Target, a PqqD family protein from Nocardioides: MTALARRTSVLHVGDAARVVLLDLDDAAHPPRILTGPAAEIWAAVDGRRSLADVTQEVAEAFGAPVDEVADDVSAFVATLLREGLLQEVA

Starting binder, a nanobody: QVQLVESGGGLVQPGRSLRLSCAASGYPISVFLTAWYRQAPGKQRELVASIAFGGRTNYADSVKGRFTISRDNGKNTVYLQMNSLKPEDTAVYYCNVDNGQYWGQGTQVTVSS

The two are predicted to dock like this:
Amino acid sequence: MTALARRTSVLHVGDAARVVLLDLDDAAHPPRILTGPAAEIWAAVDGRRSLADVTQEVAEAFGAPVDEVADDVSAFVATLLREGLLQEVA
Amino acid sequence: QVQLVESGGGLVQPGRSLRLSCAASGYPISVFLTAWYRQAPGKQRELVASIAFGGRTNYADSVKGRFTISRDNGKNTVYLQMNSLKPEDTAVYYCNVDNGQYWGQGTQVTVSS
Repeated sequence: MTALARRTSVLHVGDAARVVLLDLDDAAHPPRILTGPAAEIWAAVDGRRSLADVTQEVAEAFGAPVDEVADDVSAFVATLLREGLLQEVA
Repeated sequence: QVQLVESGGGLVQPGRSLRLSCAASGYPISVFLTAWYRQAPGKQRELVASIAFGGRTNYADSVKGRFTISRDNGKNTVYLQMNSLKPEDTAVYYCNVDNGQYWGQGTQVTVSS
């Protein structure tokens, strides 16, 4: 099972309502501000949850069926993985 | 840096259709409220349609049943399908991501006989 983790070079300050990210390995980008569903997704990634587990946590946080949010969560996580803000771990 | 680029505007006759596109770069639209606003000359910018996380949509009363907002997360693009266009729909249409933080440059829609 593949878990999702925040990459250690990414500083983050905040919580599930609002978090500011700064990737120390990518000084060309300004800090990213995540709010709403983006902040909830970031907060749900703990190094132990798979994409399915993260999706379940976020769906519960928004009081929505998993199937209504699954594609949107998956798309955002894919972006964070592609940008090197998250990583997969075994 | 986030950029929003609208396209698909033009001059059309009443009763015709147009489809607007808003291509987002650097910003994944799947987790943000994405909206179309429009502004006619001399008027305030008004919400036309929005689509939220989970796919829920909202429409201004003046466009319900005629316009449809949709998105393609794979292309990071939001669309506005505008059917049964009326002269009153004439405006510059703007794409907006989350709380007014990012705006496109706008695309002109003119509906005239």

The site is a mostly helical patch of the target, where hydrophobic residues such as Pro37, Phe62 and Phe76 lie beside the acidic Glu68, Asp71 and Asp72. Numbering is sequential along each chain, without an antibody scheme. All structures and effects on binding are computational predictions, not measurements. Every substitution is in the binder, and each variant is compared with its parent, the best design so far.

## Variant 1

Problem: What follows from I29L in CDR1 and F53L in CDR2?

Solution: The variant is predicted to bind more weakly, with no reliable pose. Binder Ile29 has no steady contact, but Phe53 packs against target Pro37, Val58, Phe62, Val69, Asp72 and Val73. Leucine may fill this largely hydrophobic pocket less well than a flat ring.

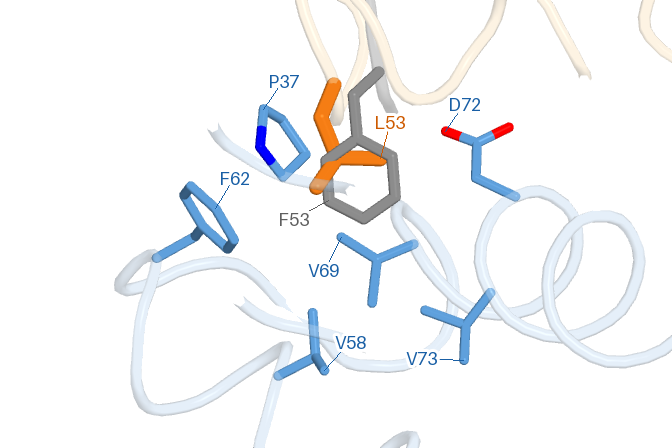
F53L near target Pro37, Phe62 and Val73, with the old side chain gray, the new orange and target residues blue. Here and below, any dashes link polar atoms that lie close in one sampled model; some don't hold up in repeat predictions, and the text doesn't count them.

## Variant 2

Problem: How do Y27A and V31F, both in CDR1, fare?

Solution: Predicted binding weakens, and the binder's placement becomes uncertain. In the parent, Tyr27 grazes target Ile33, while Val31 sits against target Pro37, Ala38 and Phe76. Phenylalanine may crowd that spot, though losing the tyrosine could also matter.

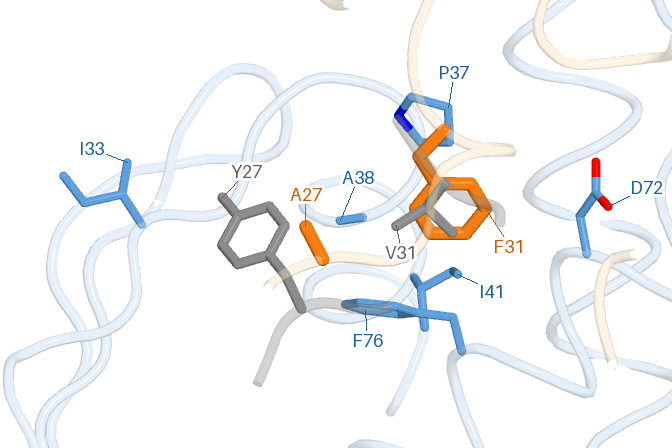
V31F and Y27A with target Ile33, Pro37, Ala38 and Phe76.

## Variant 3

Problem: What happens with F53H and G54V in CDR2?

Solution: This pair is predicted to bind much more weakly, and no dependable pose emerges. Histidine is a polar ring for a greasy pocket. Binder Gly54 hydrogen-bonds through its backbone to target Asp72, and branched valine may distort that arrangement.

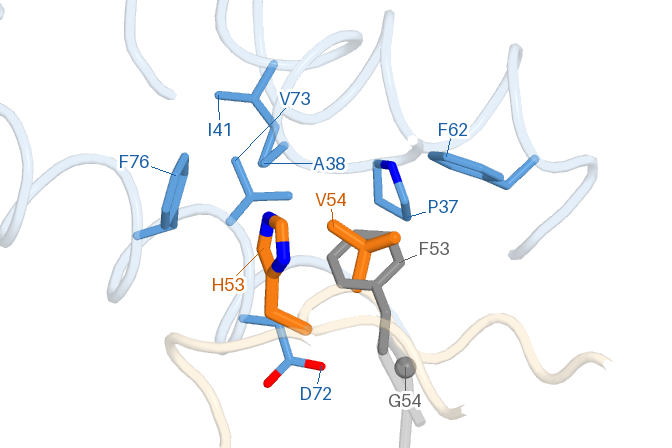
F53H and G54V near target Pro37, Phe62 and Asp72.

## Variant 4

Problem: What if F32M in CDR1 accompanies F53N?

Solution: Much weaker binding is predicted, without a settled pose. Binder Phe32 has no steady target contact, so the likelier cause is small, polar asparagine replacing the pocket-filling Phe53.

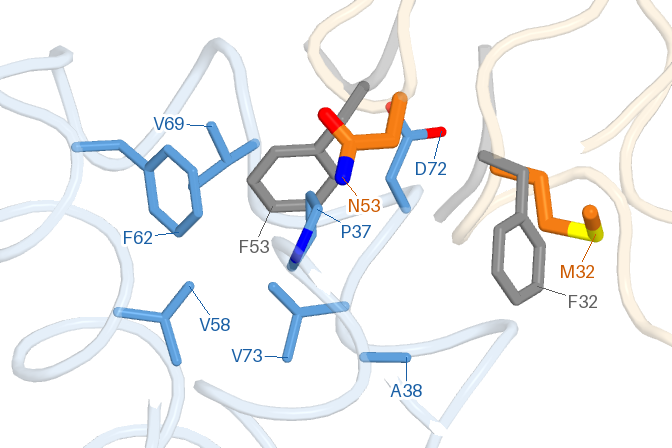
F53N and F32M laid onto the parent's pose, near target Pro37, Phe62 and Val73.

## Variant 5

Problem: How does CDR1 respond to S30Y and F32P?

Solution: The variant is expected to bind more weakly and cannot be placed reliably. Binder Ser30 rests on target Asp72 and hydrogen-bonds to its backbone. Rigid tyrosine may fit poorly there, or proline may bend the loop.

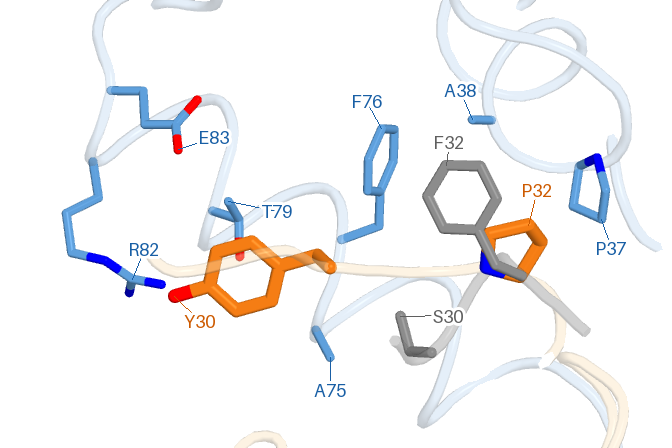
S30Y and F32P laid onto the parent's pose, near target Ala75, Phe76 and Thr79.

## Variant 6

Problem: What do S30G in CDR1 and G55A in CDR2 do?

Solution: Predicted binding is about the same, and the parent stays. Binder Gly30 loses serine's hydrogen bond and only brushes target Asp72, as does position 55 before and after. That bond therefore appears dispensable.

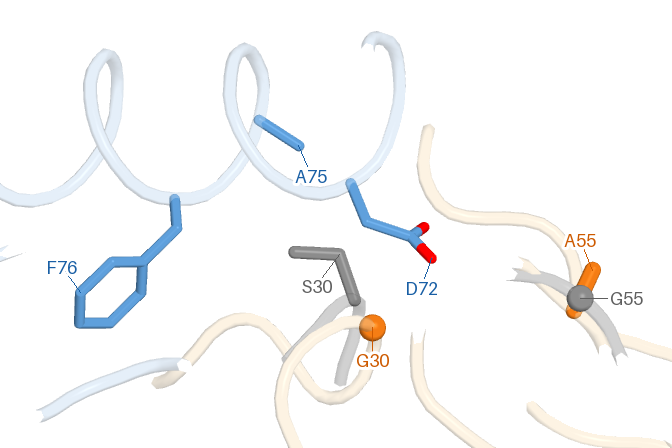
S30G and G55A beside target Asp72, Ala75 and Phe76.

## Variant 7

Problem: What results when I29L is paired with F53I?

Solution: The pair is predicted to bind much more weakly, with its pose unresolved. Binder Ile29 has no steady contact to lose. Isoleucine at 53 is hydrophobic, so the pocket probably demands shape as well as greasiness.

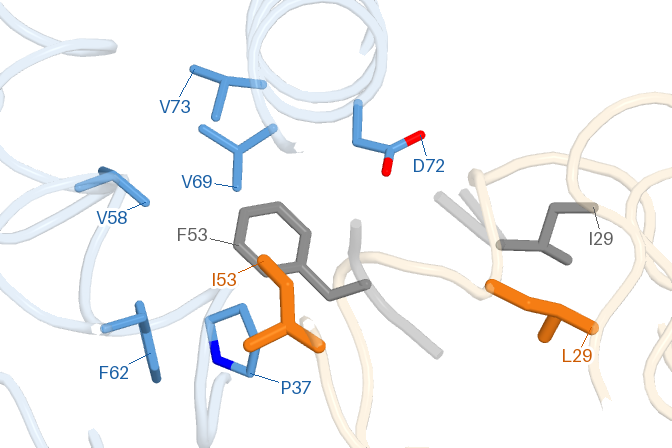
F53I and I29L with target Val58, Phe62 and Val69.

## Variant 8

Problem: How does S30H combine with F53L?

Solution: Binding is predicted to weaken, and the docking is uncertain. Since binder Ser30's hydrogen bond seems optional, suspicion falls on the lost Phe53 packing, although histidine may add its own misfit.

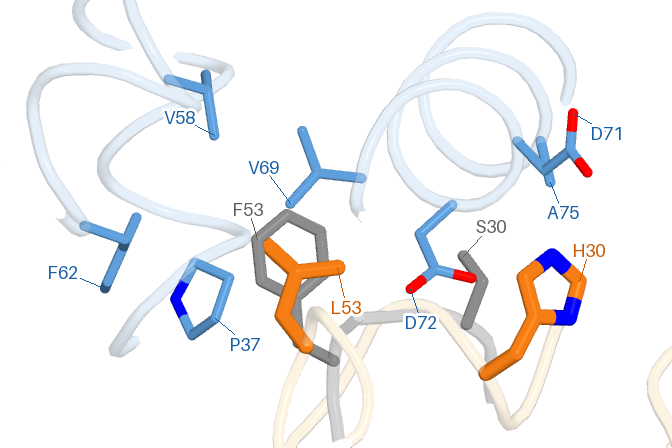
F53L and S30H near target Phe62, Asp72 and Ala75.

## Variant 9

Problem: What comes of F32Q in CDR1 and G55Q in CDR2?

Solution: This variant is predicted to bind more tightly and becomes the parent. Where binder Gly55 only skimmed target Asp72, Gln55 hydrogen-bonds to target Asp71 and, through its backbone, to Asp72. An amide suits this acidic edge. Position 32 has no steady contact either way, but could contribute indirectly.

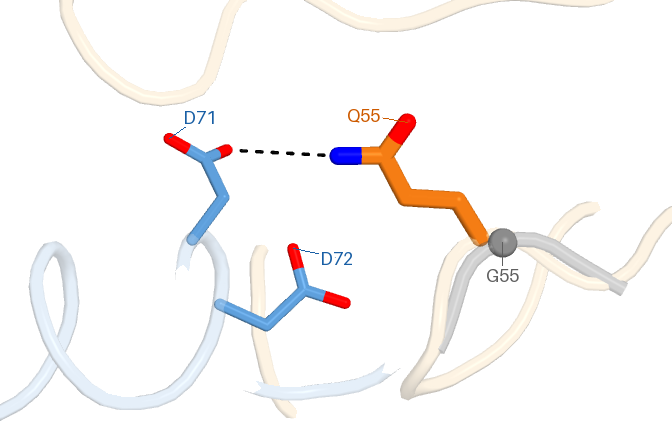
G55Q beside target Asp71 and Asp72.

## Variant 10

Problem: What is the effect of Y27M with the reversion Q55G?

Solution: Weaker binding is predicted. Binder Tyr27 packs against target Leu34 in this parent, whereas Met27 finds no steady partner. Gly55 also gives up glutamine's hydrogen bonds. Either loss could be responsible.

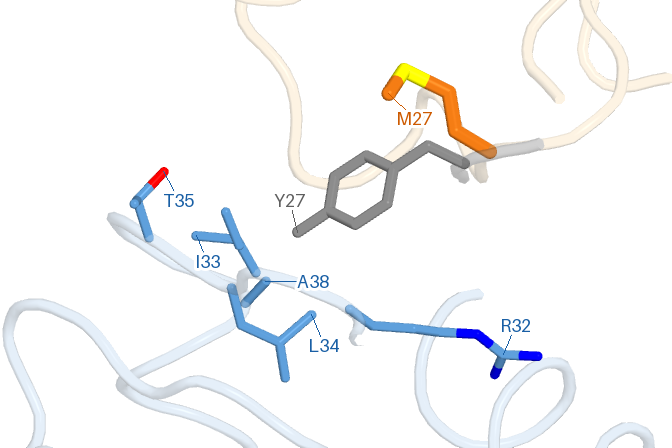
Y27M near target Ile33, Leu34 and Thr35.

## Variant 11

Problem: How do S30M in CDR1 and A52R in CDR2 fare?

Solution: They are predicted to tighten binding, and both are carried forward. Binder Met30 trades serine's hydrogen bond for broader packing on target Asp72, Ala75 and Phe76, plausibly because its flexible, nonpolar chain can lie along the helix. Arg52, like alanine, barely reaches target Asp72, though its charge may complement the acidic surface.

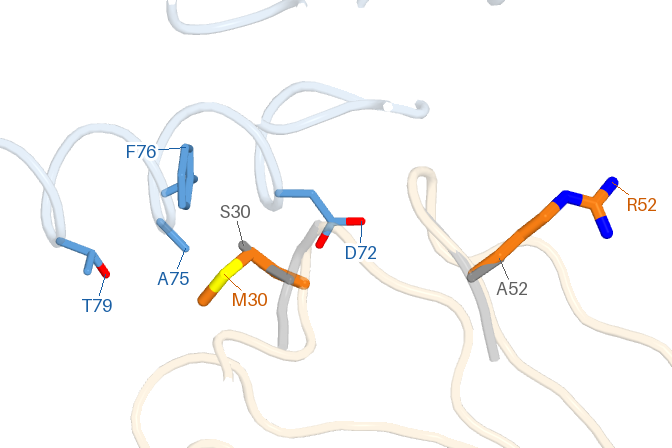
S30M and A52R with target Asp72, Ala75 and Phe76.

## Variant 12

Problem: What follows from I29L and Q32N in CDR1, plus N58D in CDR2?

Solution: The trio is predicted to bind more tightly and forms the new parent. None of the new residues touches the target steadily, and binder position 32 loses a faint contact with target Thr35. The contacts do not explain the gain.

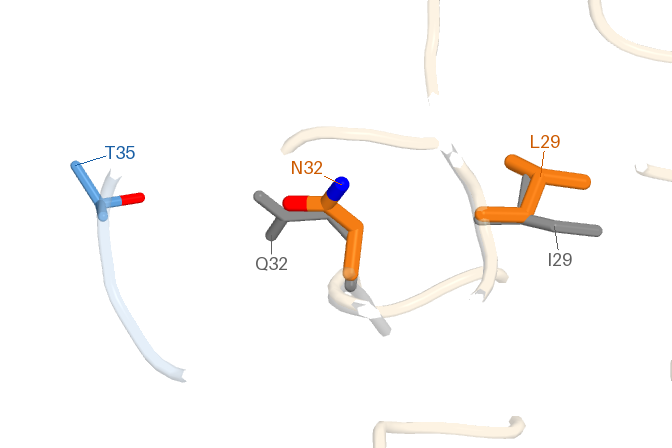
Q32N and I29L with target Thr35.

## Variant 13

Problem: What happens with V31P in CDR1 and R56E in CDR2?

Solution: Predicted binding is weaker. Binder Pro31 keeps valine's partners, but Glu56 loses arginine's packing and salt bridge with target Glu68, and like charges may repel. The pose shifts: binder Val2, Gly26 and Tyr27 gain contact with target Ile33, while binder Asn73 loses its hydrogen bond to target Asp72.

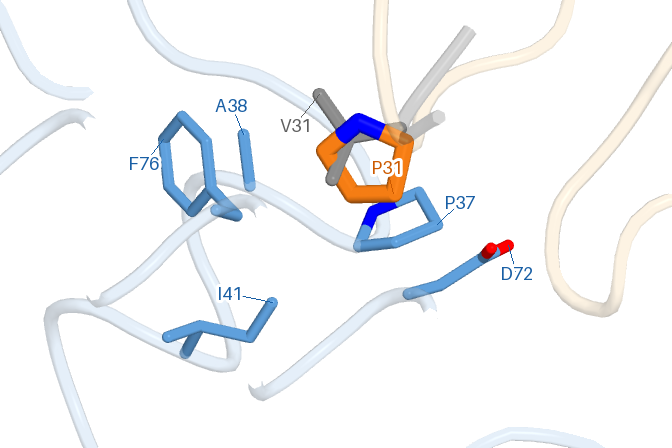
V31P near target Pro37, Ala38 and Phe76.

## Variant 14

Problem: How do P28L in CDR1, F53S and R56K act together?

Solution: The variant is predicted to bind much more weakly, with no trustworthy pose. Lysine keeps the charge at binder position 56, but serine probably leaves the Phe53 pocket empty. Replacing binder Pro28 may also disturb packing on target Phe76.

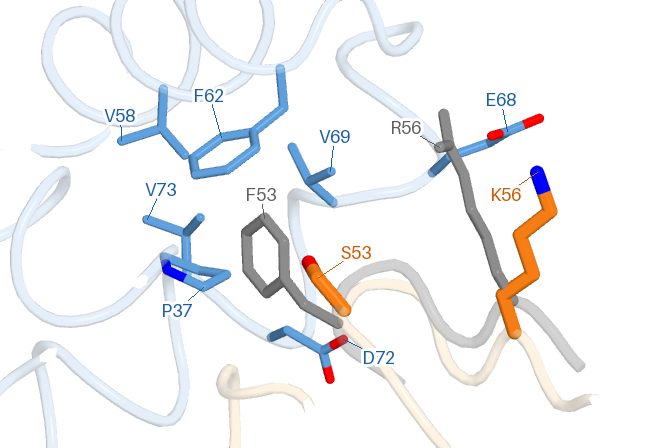
F53S and R56K near target Phe62, Glu68 and Val69.

## Variant 15

Problem: What do F53L, G54F and R56P do within CDR2?

Solution: Much weaker binding is expected, and the binder's position is undetermined. It loses its pocket ring, its flexible glycine and its charged partner for target Glu68 at once, so the blame cannot be divided.

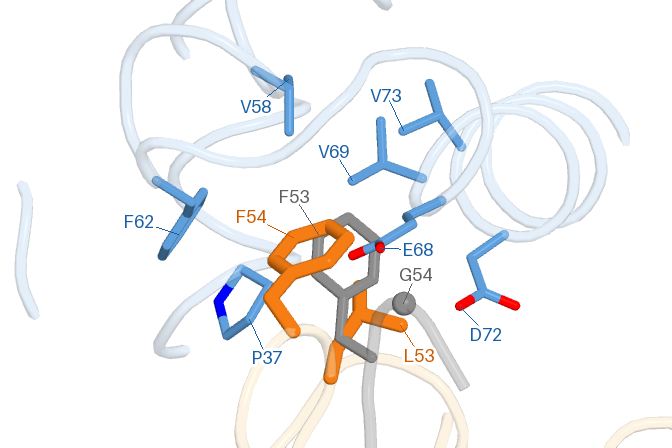
F53L and G54F with target Phe62, Glu68 and Asp72.

## Variant 16

Problem: What results from G54I and R56Y?

Solution: This pair is predicted to bind much more weakly, lacking a credible pose even with binder Phe53 intact. Isoleucine may obstruct the backbone's approach to target Asp72, and tyrosine cannot form a salt bridge with target Glu68.

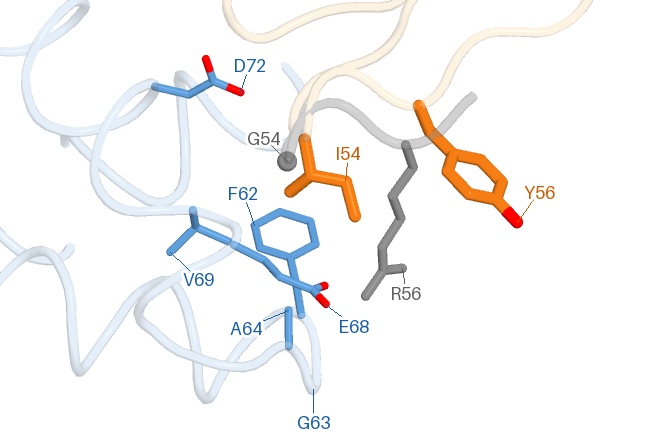
G54I and R56Y near target Glu68, Val69 and Asp72.

## The resulting design

The best design is variant 12, which carries I29L, S30M, F32N, A52R, G55Q and N58D relative to the start. It is predicted to bind much more tightly than the starting nanobody, with a confidently modelled interface.

Final sequence: QVQLVESGGGLVQPGRSLRLSCAASGYPLMVNLTAWYRQAPGKQRELVASIRFGQRTDYADSVKGRFTISRDNGKNTVYLQMNSLKPEDTAVYYCNVDNGQYWGQGTQVTVSS

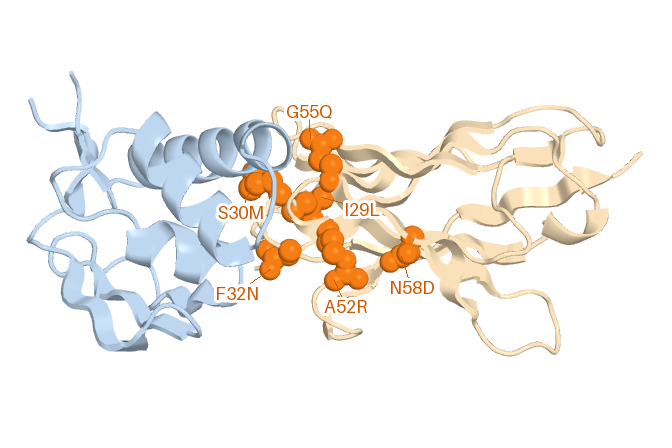
The final complex, target pale blue and binder pale orange, with side chains that differ from the start as orange spheres.

## What this target wants

The predictions favor phenylalanine at binder position 53, in the pocket lined by target Pro37, Val58, Phe62, Val69 and Val73. Beside it, they favor nonpolar packing around target Phe76 from binder Pro28, flexible Met30 and compact Val31.

The acidic edge calls for hydrogen-bond donors and positive charge. Target Asp72 engages the binder's Gly54 backbone and framework residues Arg71 and Asn73, while target Glu68 pairs with binder Arg56. Glutamine at binder position 55 accompanies a predicted gain, though its hydrogen bonds are not among the final design's main contacts.

The predictions disfavor replacing binder Phe53 with aliphatic or polar residues, putting bulk at 54, placing rings at 30 or 31, and removing Tyr27 or Arg56. Because substitutions always come in combination here, each preference is an inference.